# Minibinder design against the cell shape determination protein CcmA

Target sequence: MFSKRVKPPQNFGDIRAFLGEGTSFSGTLQFEGTVRLDGRFEGDISGGDLLIIGETATVRADIKVGSLVVGGRLEGNIVARKRVEILSTAQVSGSIKTSSLIVCDGAALNGSCEMRREEAKVVHLNQKRGDEAQGIGLR

Starting binder: SREIYEENGVRLEIEVEKLENGRWYPYFKFERYGETLDKIRAILDTEEEARQMVEVMIKSAEALAAQ

This is the structural model for those sequences.
Amino acid sequence: MFSKRVKPPQNFGDIRAFLGEGTSFSGTLQFEGTVRLDGRFEGDISGGDLLIIGETATVRADIKVGSLVVGGRLEGNIVARKRVEILSTAQVSGSIKTSSLIVCDGAALNGSCEMRREEAKVVHLNQKRGDEAQGIGLR
Amino acid sequence: SREIYEENGVRLEIEVEKLENGRWYPYFKFERYGETLDKIRAILDTEEEARQMVEVMIKSAEALAAQ
């Protein structure tokens, strides 16, 4: 899927929650799984494995998700733990923090990007016992 | 309020709550053949937006069930 065009006729099984063209929402959206937006959304979007912003969508939001695919117009601060893919039709502005960024030919991207290696569970959960055992004695 | 859509192995649970601050809280749970696929929560400014989101989610479930 990700190495190919994302709009095959049979791709329906991957996109279950679908906010269609012509809709307009303002507020907070929190989800688990996959959501596709084709309308207008303003506010905050969080959670989920995959958010897809379709070609007809206009989104002004702070976004915190697992992965993001953008084909439409997006403005905001984006945090995606795994991946951001900006398709040829997309217009994106703001900030992006992610582990992987793919920008297709023709895409418009204005703003900043911070590339992070996010493996904190392995690193910071295991290091506490060794360093803190002694440092207090000199007080 | 609570509403259930169910067709061809697709089940969508819908709950809508009006919050004390006047905003609206729709909740959606998509299942297929007993397995939970997606959960969606929103906090929206108006009742009309909440009703529109319910309609959109039902249409999503109908499209999934038609496949």
């Amino acid at each position: 899927m990700f190495s190919k065009r994302v709009k095959p006729p049979q791709n329906f099984g991957d996109i279950r929650a679908f906010l269609g063209e012509g809709t307009s929402f303002s507020g907070t959206l929190q989800f688990e799984g996959t959501v596709r937006l084709d309308g207008r959304f303003e506010g905050d979007i969080s959670g989920g494995d995959l958010l897809i912003i379709g070609e007809t969508a206009t989104v002004r939001a702070d976004i915190k998700v697992g992965s993001l695919v953008v084909g439409g117009r997006l403005e905001g601060n984006i945090v995606a733990r795994k991946r951001v893919e900006i398709l040829s039709t997309a217009q994106v502005s703001g900030s992006i923090k992610t582990s992987s960024l793919i920008v297709c030919d023709g895409a418009a991207l204005n703003g900043s990007c911070e590339m992070r290696r996010e493996e904190a569970k392995v690193v910071h959960l295991n290091q506490k016992r060794g360093d803190e055992a002694q440092g207090i004695g000199l007080r | 309020s609570r509403e259930i859509y169910e067709e061809n192995g697709v089940r969508l649970e819908i709950e809508v709550e009006k919050l004390e601050n006047g905003r609206w809280y729709p909740y959606f749970k998509f299942e297929r053949y007993g397995e939970t696929l997606d959960k969606i929560r929103a906090i929206l400014d108006t009742e009309e937006e909440a009703r529109q989101m319910v309609e959109v989610m039902i249409k999503s479930a109908e499209a999934l069930a038609a496949q």

All structures and outcomes here are computed predictions about the binding interface, not measurements.

## The binder helix around target Phe25

The first design mutates the binder with Glu13→Thr, Pro26→Leu and Glu49→Gln. Only Glu49, in the helix, has steady contacts, resting on target Phe25 and hydrogen-bonding to the target's Ser26 backbone. The prediction flags a possible affinity gain, and this becomes the parent sequence. Gln49 keeps those contacts and adds a hydrogen bond to Ser26, which binder Asp45 now also engages through backbone and side chain. This polar network may explain the gain, though no mutation is tested alone.

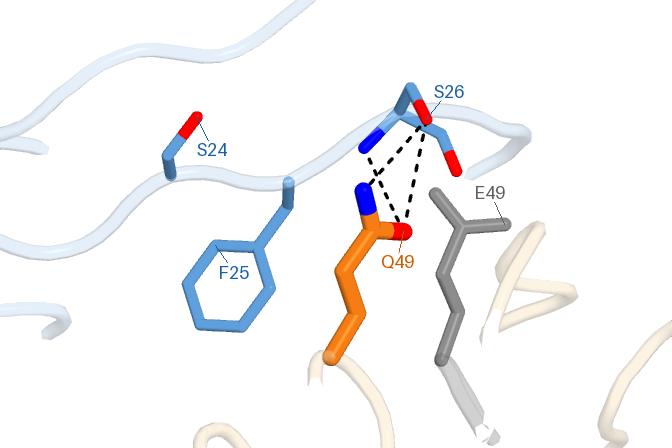
Glu49→Gln beside target Ser24, Phe25 and Ser26, with the old side chain gray, the new one orange and target residues blue. Only one of the repeated predictions is pictured each time, with dashes for its possible hydrogen bonds; the text goes by what most predictions agree on, which may be fewer bonds.

Met53→Trp replaces a helix residue lying against target Phe25. With it, the modelled binder holds the target far less firmly. Trp53 reaches target Phe18 and Leu29 as well, but binder Phe30, Gln52 and Val56 lose their contacts with target Ala17, Ser24 and Leu19, respectively. The rigid indole probably crowds a space that flexible methionine fits.

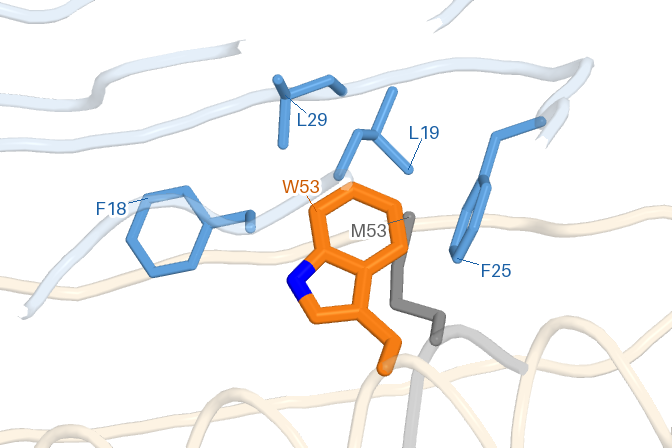
Met53→Trp with target Phe18, Leu19, Phe25 and Leu29.

The next design combines Arg23→Tyr, Ile43→Asp and Gln49→Phe. Arg23 grazes target Gly27, Ile43 pairs backbones with target Thr28, and Gln49 contacts target Phe25 and Ser26. The computed verdict is greatly reduced binding. Tyr23 makes no lasting contact and Asp43 keeps the pairing. Phe49 lies across target Ser24 to Ser26 without hydrogen bonds, while binder Gln52 and Met57 let go of target Ser24 and Leu19. Lost polar contacts may contribute, as may aspartate's poor fit to strands.

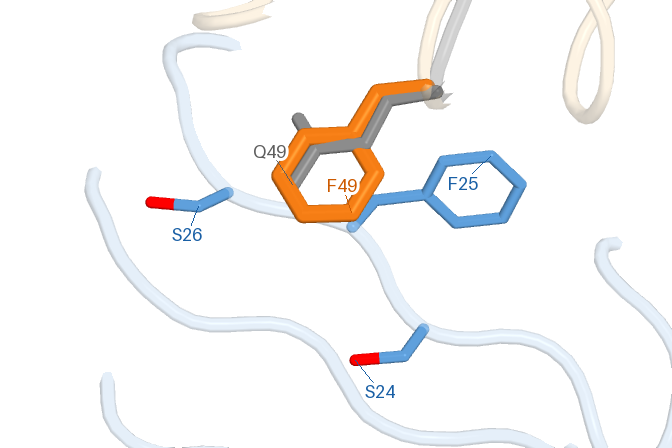
Gln49→Phe with target Ser24, Phe25 and Ser26.

## The binder's periphery

Arg23→Lys changes the residue that brushes target Gly27. This variant is predicted to perform on par with the parent sequence. Lys23 has no steady contact, so that glancing touch seems dispensable.

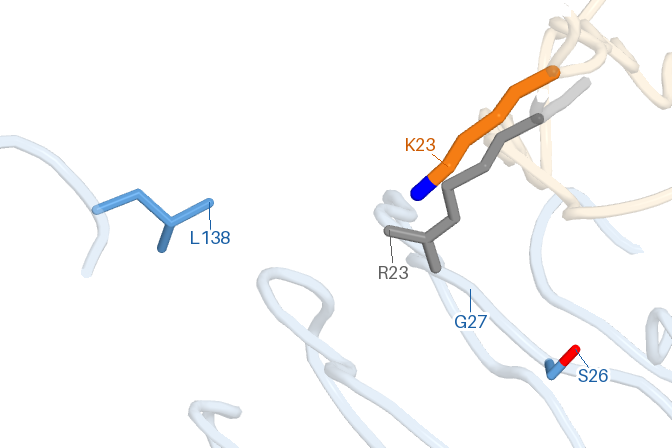
Arg23→Lys with target Ser26, Gly27 and Leu138.

Asn21→Ser alters a loop residue with no stable target contact. The binder bearing it is expected to stick about as well as the parent sequence. Serine also stays clear of the target, which likely explains the tolerance.

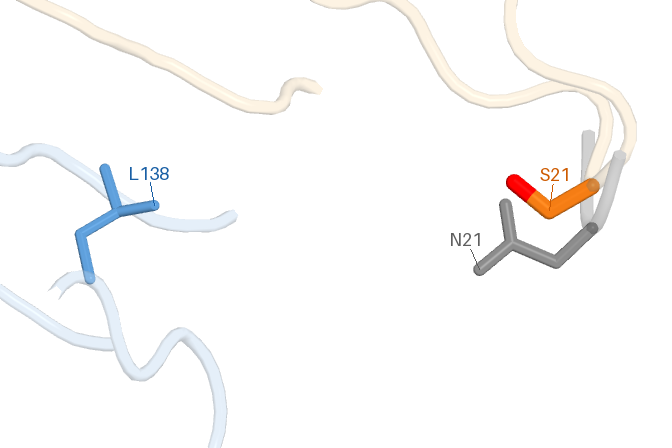
Asn21→Ser with target Leu138.

## The binder's pairing strand and its surroundings

Ile40→Thr sits in the strand that pairs with the target, where isoleucine nestles against target Phe31 and Val35. Checked in silico, it looks like a downgrade. Thr40 retains Phe31 but loses Val35, and binder Phe30 and Asp38 release target Ala17 and Thr34. New contacts with target Ser26 and Phe12 do not compensate. A smaller, polar side chain probably fills this hydrophobic spot poorly.

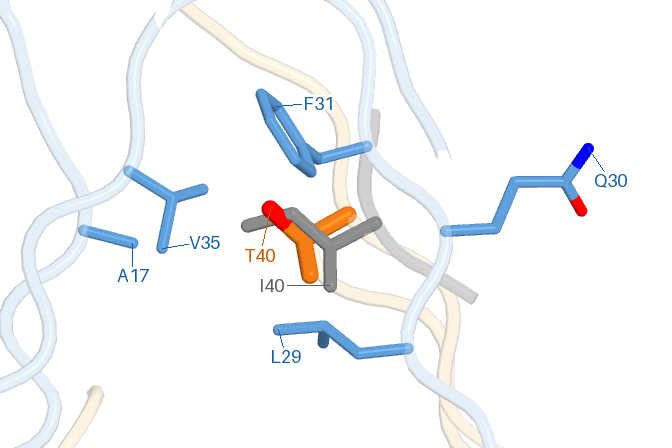
Ile40→Thr with target Ala17, Leu29, Gln30, Phe31 and Val35.

Leu37→Glu, Leu44→Ser and Ser60→Gln come together. The leucines rest on target Arg16 and Phe25, respectively, and helix residue Ser60 hydrogen-bonds to the target's Phe18 backbone. The model flags a possible large affinity loss. Glu37 forms a salt bridge with Arg16 and Ser44 still touches Phe25, but Gln60 loses the hydrogen bond and only skims target Arg16 and Ala17. Nearby packing rearranges, and binder Gln52 leaves target Thr23 and Ser24. Reduced hydrophobic cover and crowding at position 60 are both plausible causes.

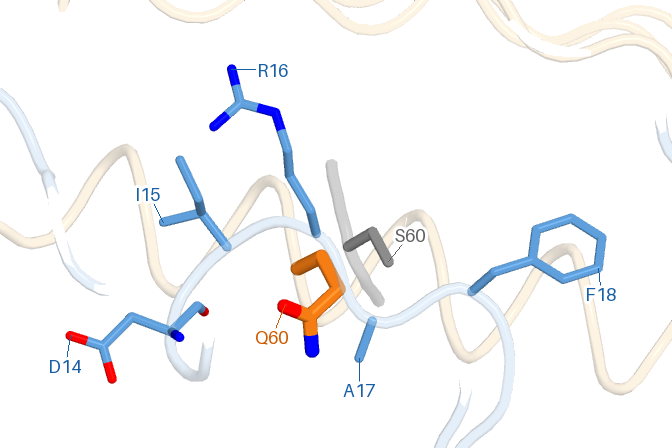
Ser60→Gln with target Asp14, Ile15, Arg16, Ala17 and Phe18.

Arg41→Trp replaces a residue that pairs backbones with target Gln30. With tryptophan, the predicted hold is about as firm as before. The pairing persists and the ring spreads over target Gln30, Phe31 and Glu32, apparently adding little on this largely polar stretch.

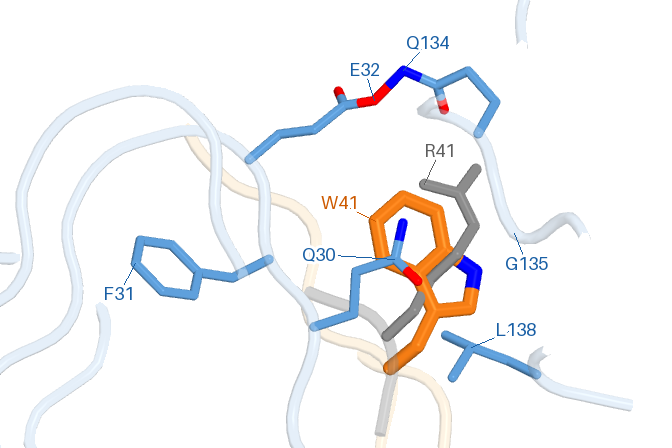
Arg41→Trp with target Gln30, Phe31, Glu32, Gln134, Gly135 and Leu138.

Lys39→Arg changes a residue that leans on target Glu32 and pairs with its backbone. The predicted verdict is essentially unchanged binding. Arg39 keeps both contacts and adds a salt bridge to Glu32, which competing water may make worth little.

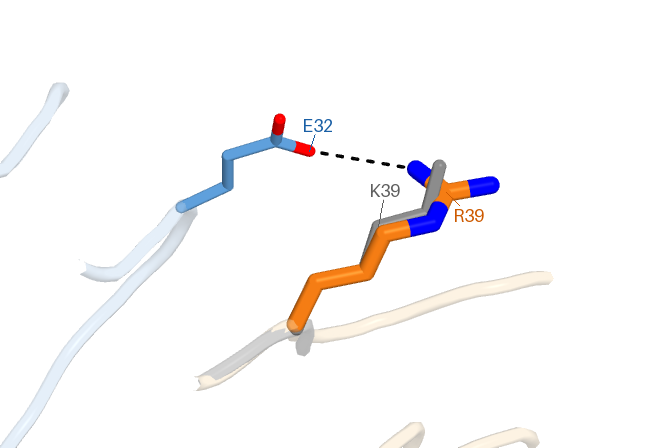
Lys39→Arg with target Glu32.

Another design joins Arg23→Lys, Lys39→Glu and Gln49→Glu, at residues touching target Gly27, Glu32 and the Phe25–Ser26 pair, respectively. It performs worse than the parent sequence in the model. Glu39 keeps only its backbone pairing, and position 49 and binder Asp45 each lose a hydrogen bond to target Ser26. Since Lys23 alone is neutral, the weakened Ser26 network or repulsion between Glu39 and target Glu32 is the likelier cause.

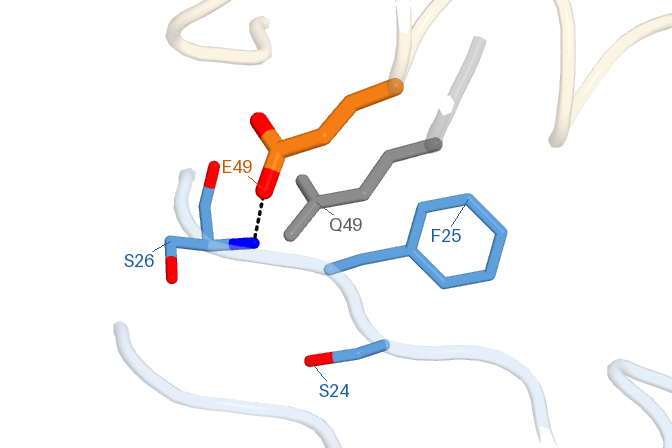
Gln49→Glu with target Ser24, Phe25 and Ser26.

Next come Leu19→Glu, Asp38→Ala and Met53→Phe. Leu19 has no steady contact, Asp38 forms a salt bridge with target Arg16 and a hydrogen bond to the target's Thr34 backbone, and Met53 lies on target Phe25. This binder is predicted to stick far worse than the parent sequence. Glu19 remains uninvolved, Ala38 loses both polar links, and Phe53 adds target Leu29. Binder Ile40 slips off target Phe31, and Asp45 loses its pairing with target Ser26. The result echoes Trp53, although the ring cannot be blamed alone.

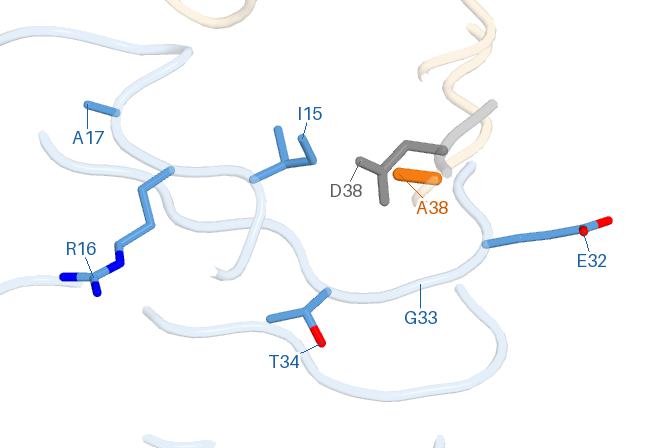
Asp38→Ala with target Ile15, Arg16, Ala17, Glu32, Gly33 and Thr34.

Tyr25→Trp, in the adjacent binder strand, replaces a residue with no lasting target contact. Computationally, it looks like a wash. Trp25 makes none either, so the interface presumably feels little change.

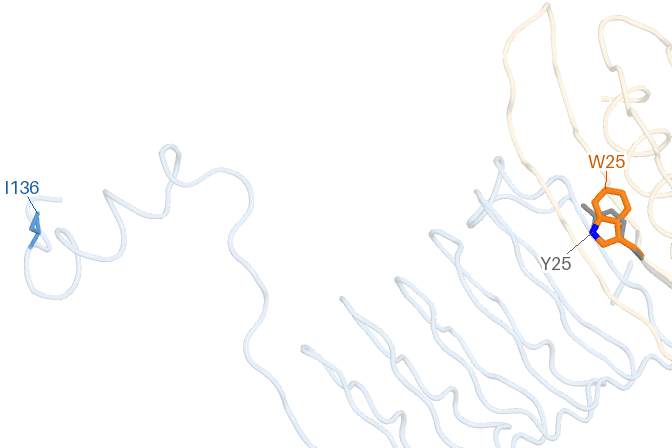
Tyr25→Trp with target Ile136.

## The binder's helix face and strand edge

Val56→Glu changes a helix residue that sits against target Leu19. The prediction flags a possible affinity gain, and the mutation joins the parent sequence. Glu56 still touches Leu19, reaches target Thr23 and hydrogen-bonds to the target's Gly20 backbone. Binder Lys59 and Ser60 also settle onto target Phe18 and Ala17. Glutamate seems to suit this loop because its carbon chain preserves packing while its tip accepts a hydrogen bond.

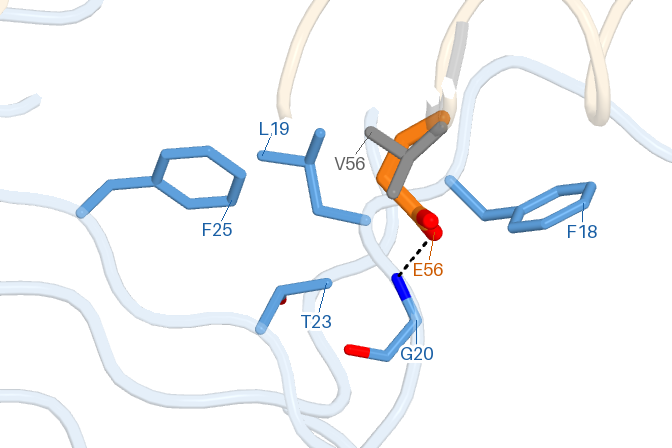
Val56→Glu with target Phe18, Leu19, Gly20, Thr23 and Phe25.

The following design carries Asp38→Asn, Ile43→Thr and Gln52→Ala. Asp38 engages target Arg16 and Thr34, Ile43 pairs with target Thr28, and Gln52 touches target Thr23 and Phe25 while bonding to the Ser24 backbone. The modelled binder holds on about as firmly as the parent sequence. Asn38 gives up only the salt bridge, Thr43 adds a hydrogen bond to Thr28, and Ala52 keeps only Phe25. The lost contacts may be minor, or offset by the new bond.

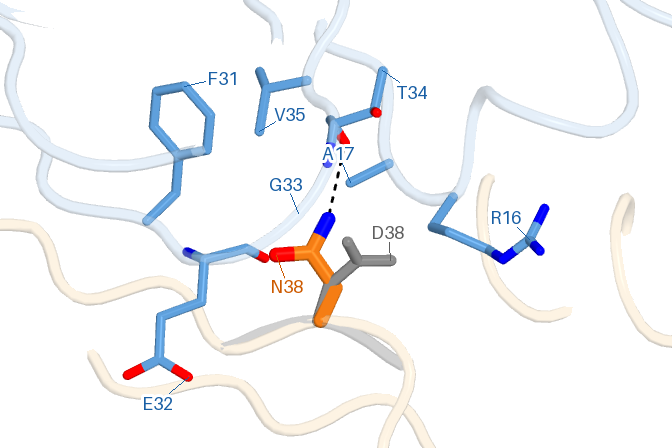
Asp38→Asn with target Arg16, Ala17 and Phe31 through Val35.

Lys39→Thr revisits the residue that pairs with and leans on target Glu32. The computed verdict is no real change in binding. Thr39 maintains the pairing and hydrogen-bonds to Glu32, suggesting that positive charge is optional here.

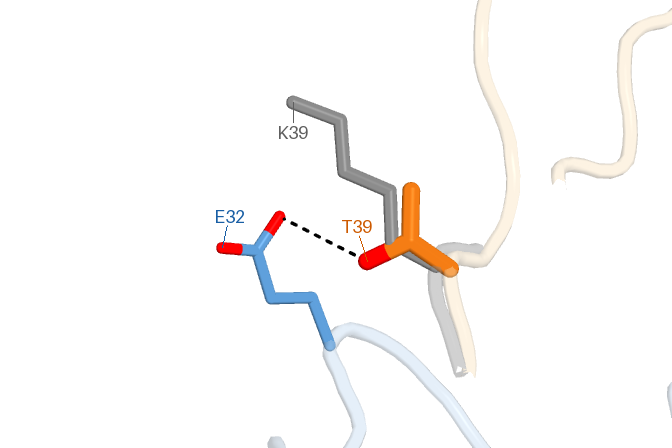
Lys39→Thr with target Glu32.

Gln52→Arg replaces the helix residue contacting target Thr23, Ser24 and Phe25. Predicted performance is level with the parent sequence. Arg52 keeps the packing but drops the Ser24 hydrogen bond, which again appears nonessential.

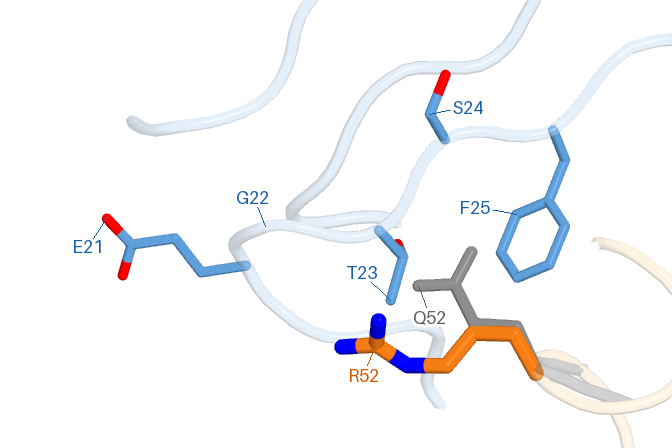
Gln52→Arg with target Glu21, Gly22, Thr23, Ser24 and Phe25.

Arg41→His alters the backbone partner of target Gln30. This binder is expected to stick about as well as the parent sequence. His41 preserves the pairing, as tryptophan does, so the main chain probably does the work.

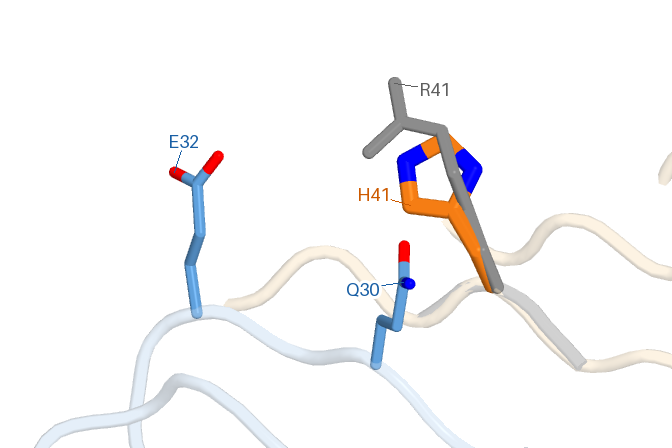
Arg41→His with target Gln30 and Glu32.

Asp38→Glu lengthens the side chain linking target Arg16 and Thr34. In silico, it looks like an even trade. Glu38 keeps the salt bridge and touches target Gly33 but loses the Thr34 hydrogen bond. Together with Asn38, this suggests that either polar link may suffice.

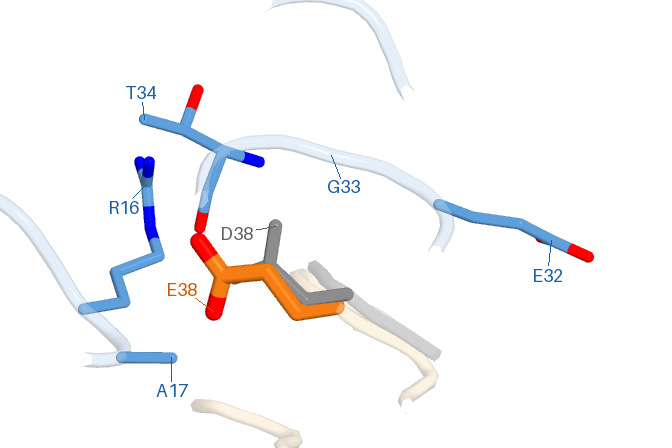
Asp38→Glu with target Arg16, Ala17, Glu32, Gly33 and Thr34.

## What CcmA wants from a binder

The best design carries Glu13→Thr, Pro26→Leu, Glu49→Gln and Val56→Glu. It is predicted to bind far better than the starting binder, with a confidently modelled interface.

Final binder: SREIYEENGVRLTIEVEKLENGRWYLYFKFERYGETLDKIRAILDTEEQARQMVEEMIKSAEALAAQ

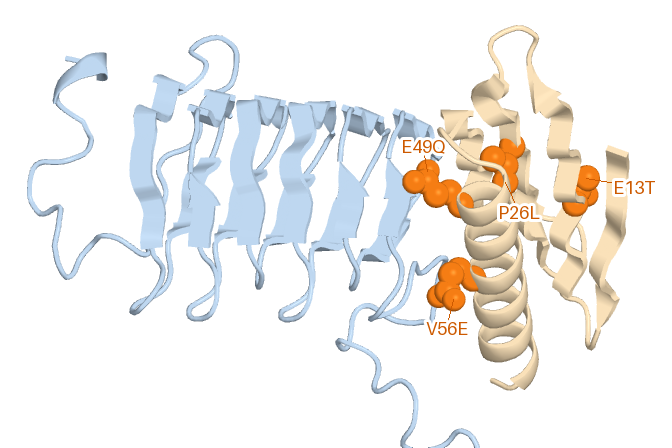
The final complex, with the target pale blue, the binder pale orange and side chains that differ from the start as orange spheres.

The predictions favor a strand that pairs binder positions 39, 41, 43 and 45 with target Glu32, Gln30, Thr28 and Ser26. Side chains at 39 and 41 can vary, though an acid facing target Glu32 is suspect. Position 40 prefers hydrophobic isoleucine to threonine, and position 38 appears to need a polar link to target Arg16 or Thr34.

Beside that strand, binder Phe30, Leu44, Met53 and Met57 cover the hydrophobic patch formed by target Ala17, Leu19 and Phe25. The predictions favor edging this patch with hydrogen bonds: Gln49 and Asp45 to target Ser26, Glu56 to the target's Gly20 backbone, and small Ser60 to its Phe18 backbone.

They argue against bulky rings at binder position 53 and, less certainly, against phenylalanine at 49 or combining a smaller residue at 44 with a longer one at 60. Extra surface contacts alone bring no predicted gain at 39 or 41, and the helix seems to do best when new contacts leave the existing packing intact.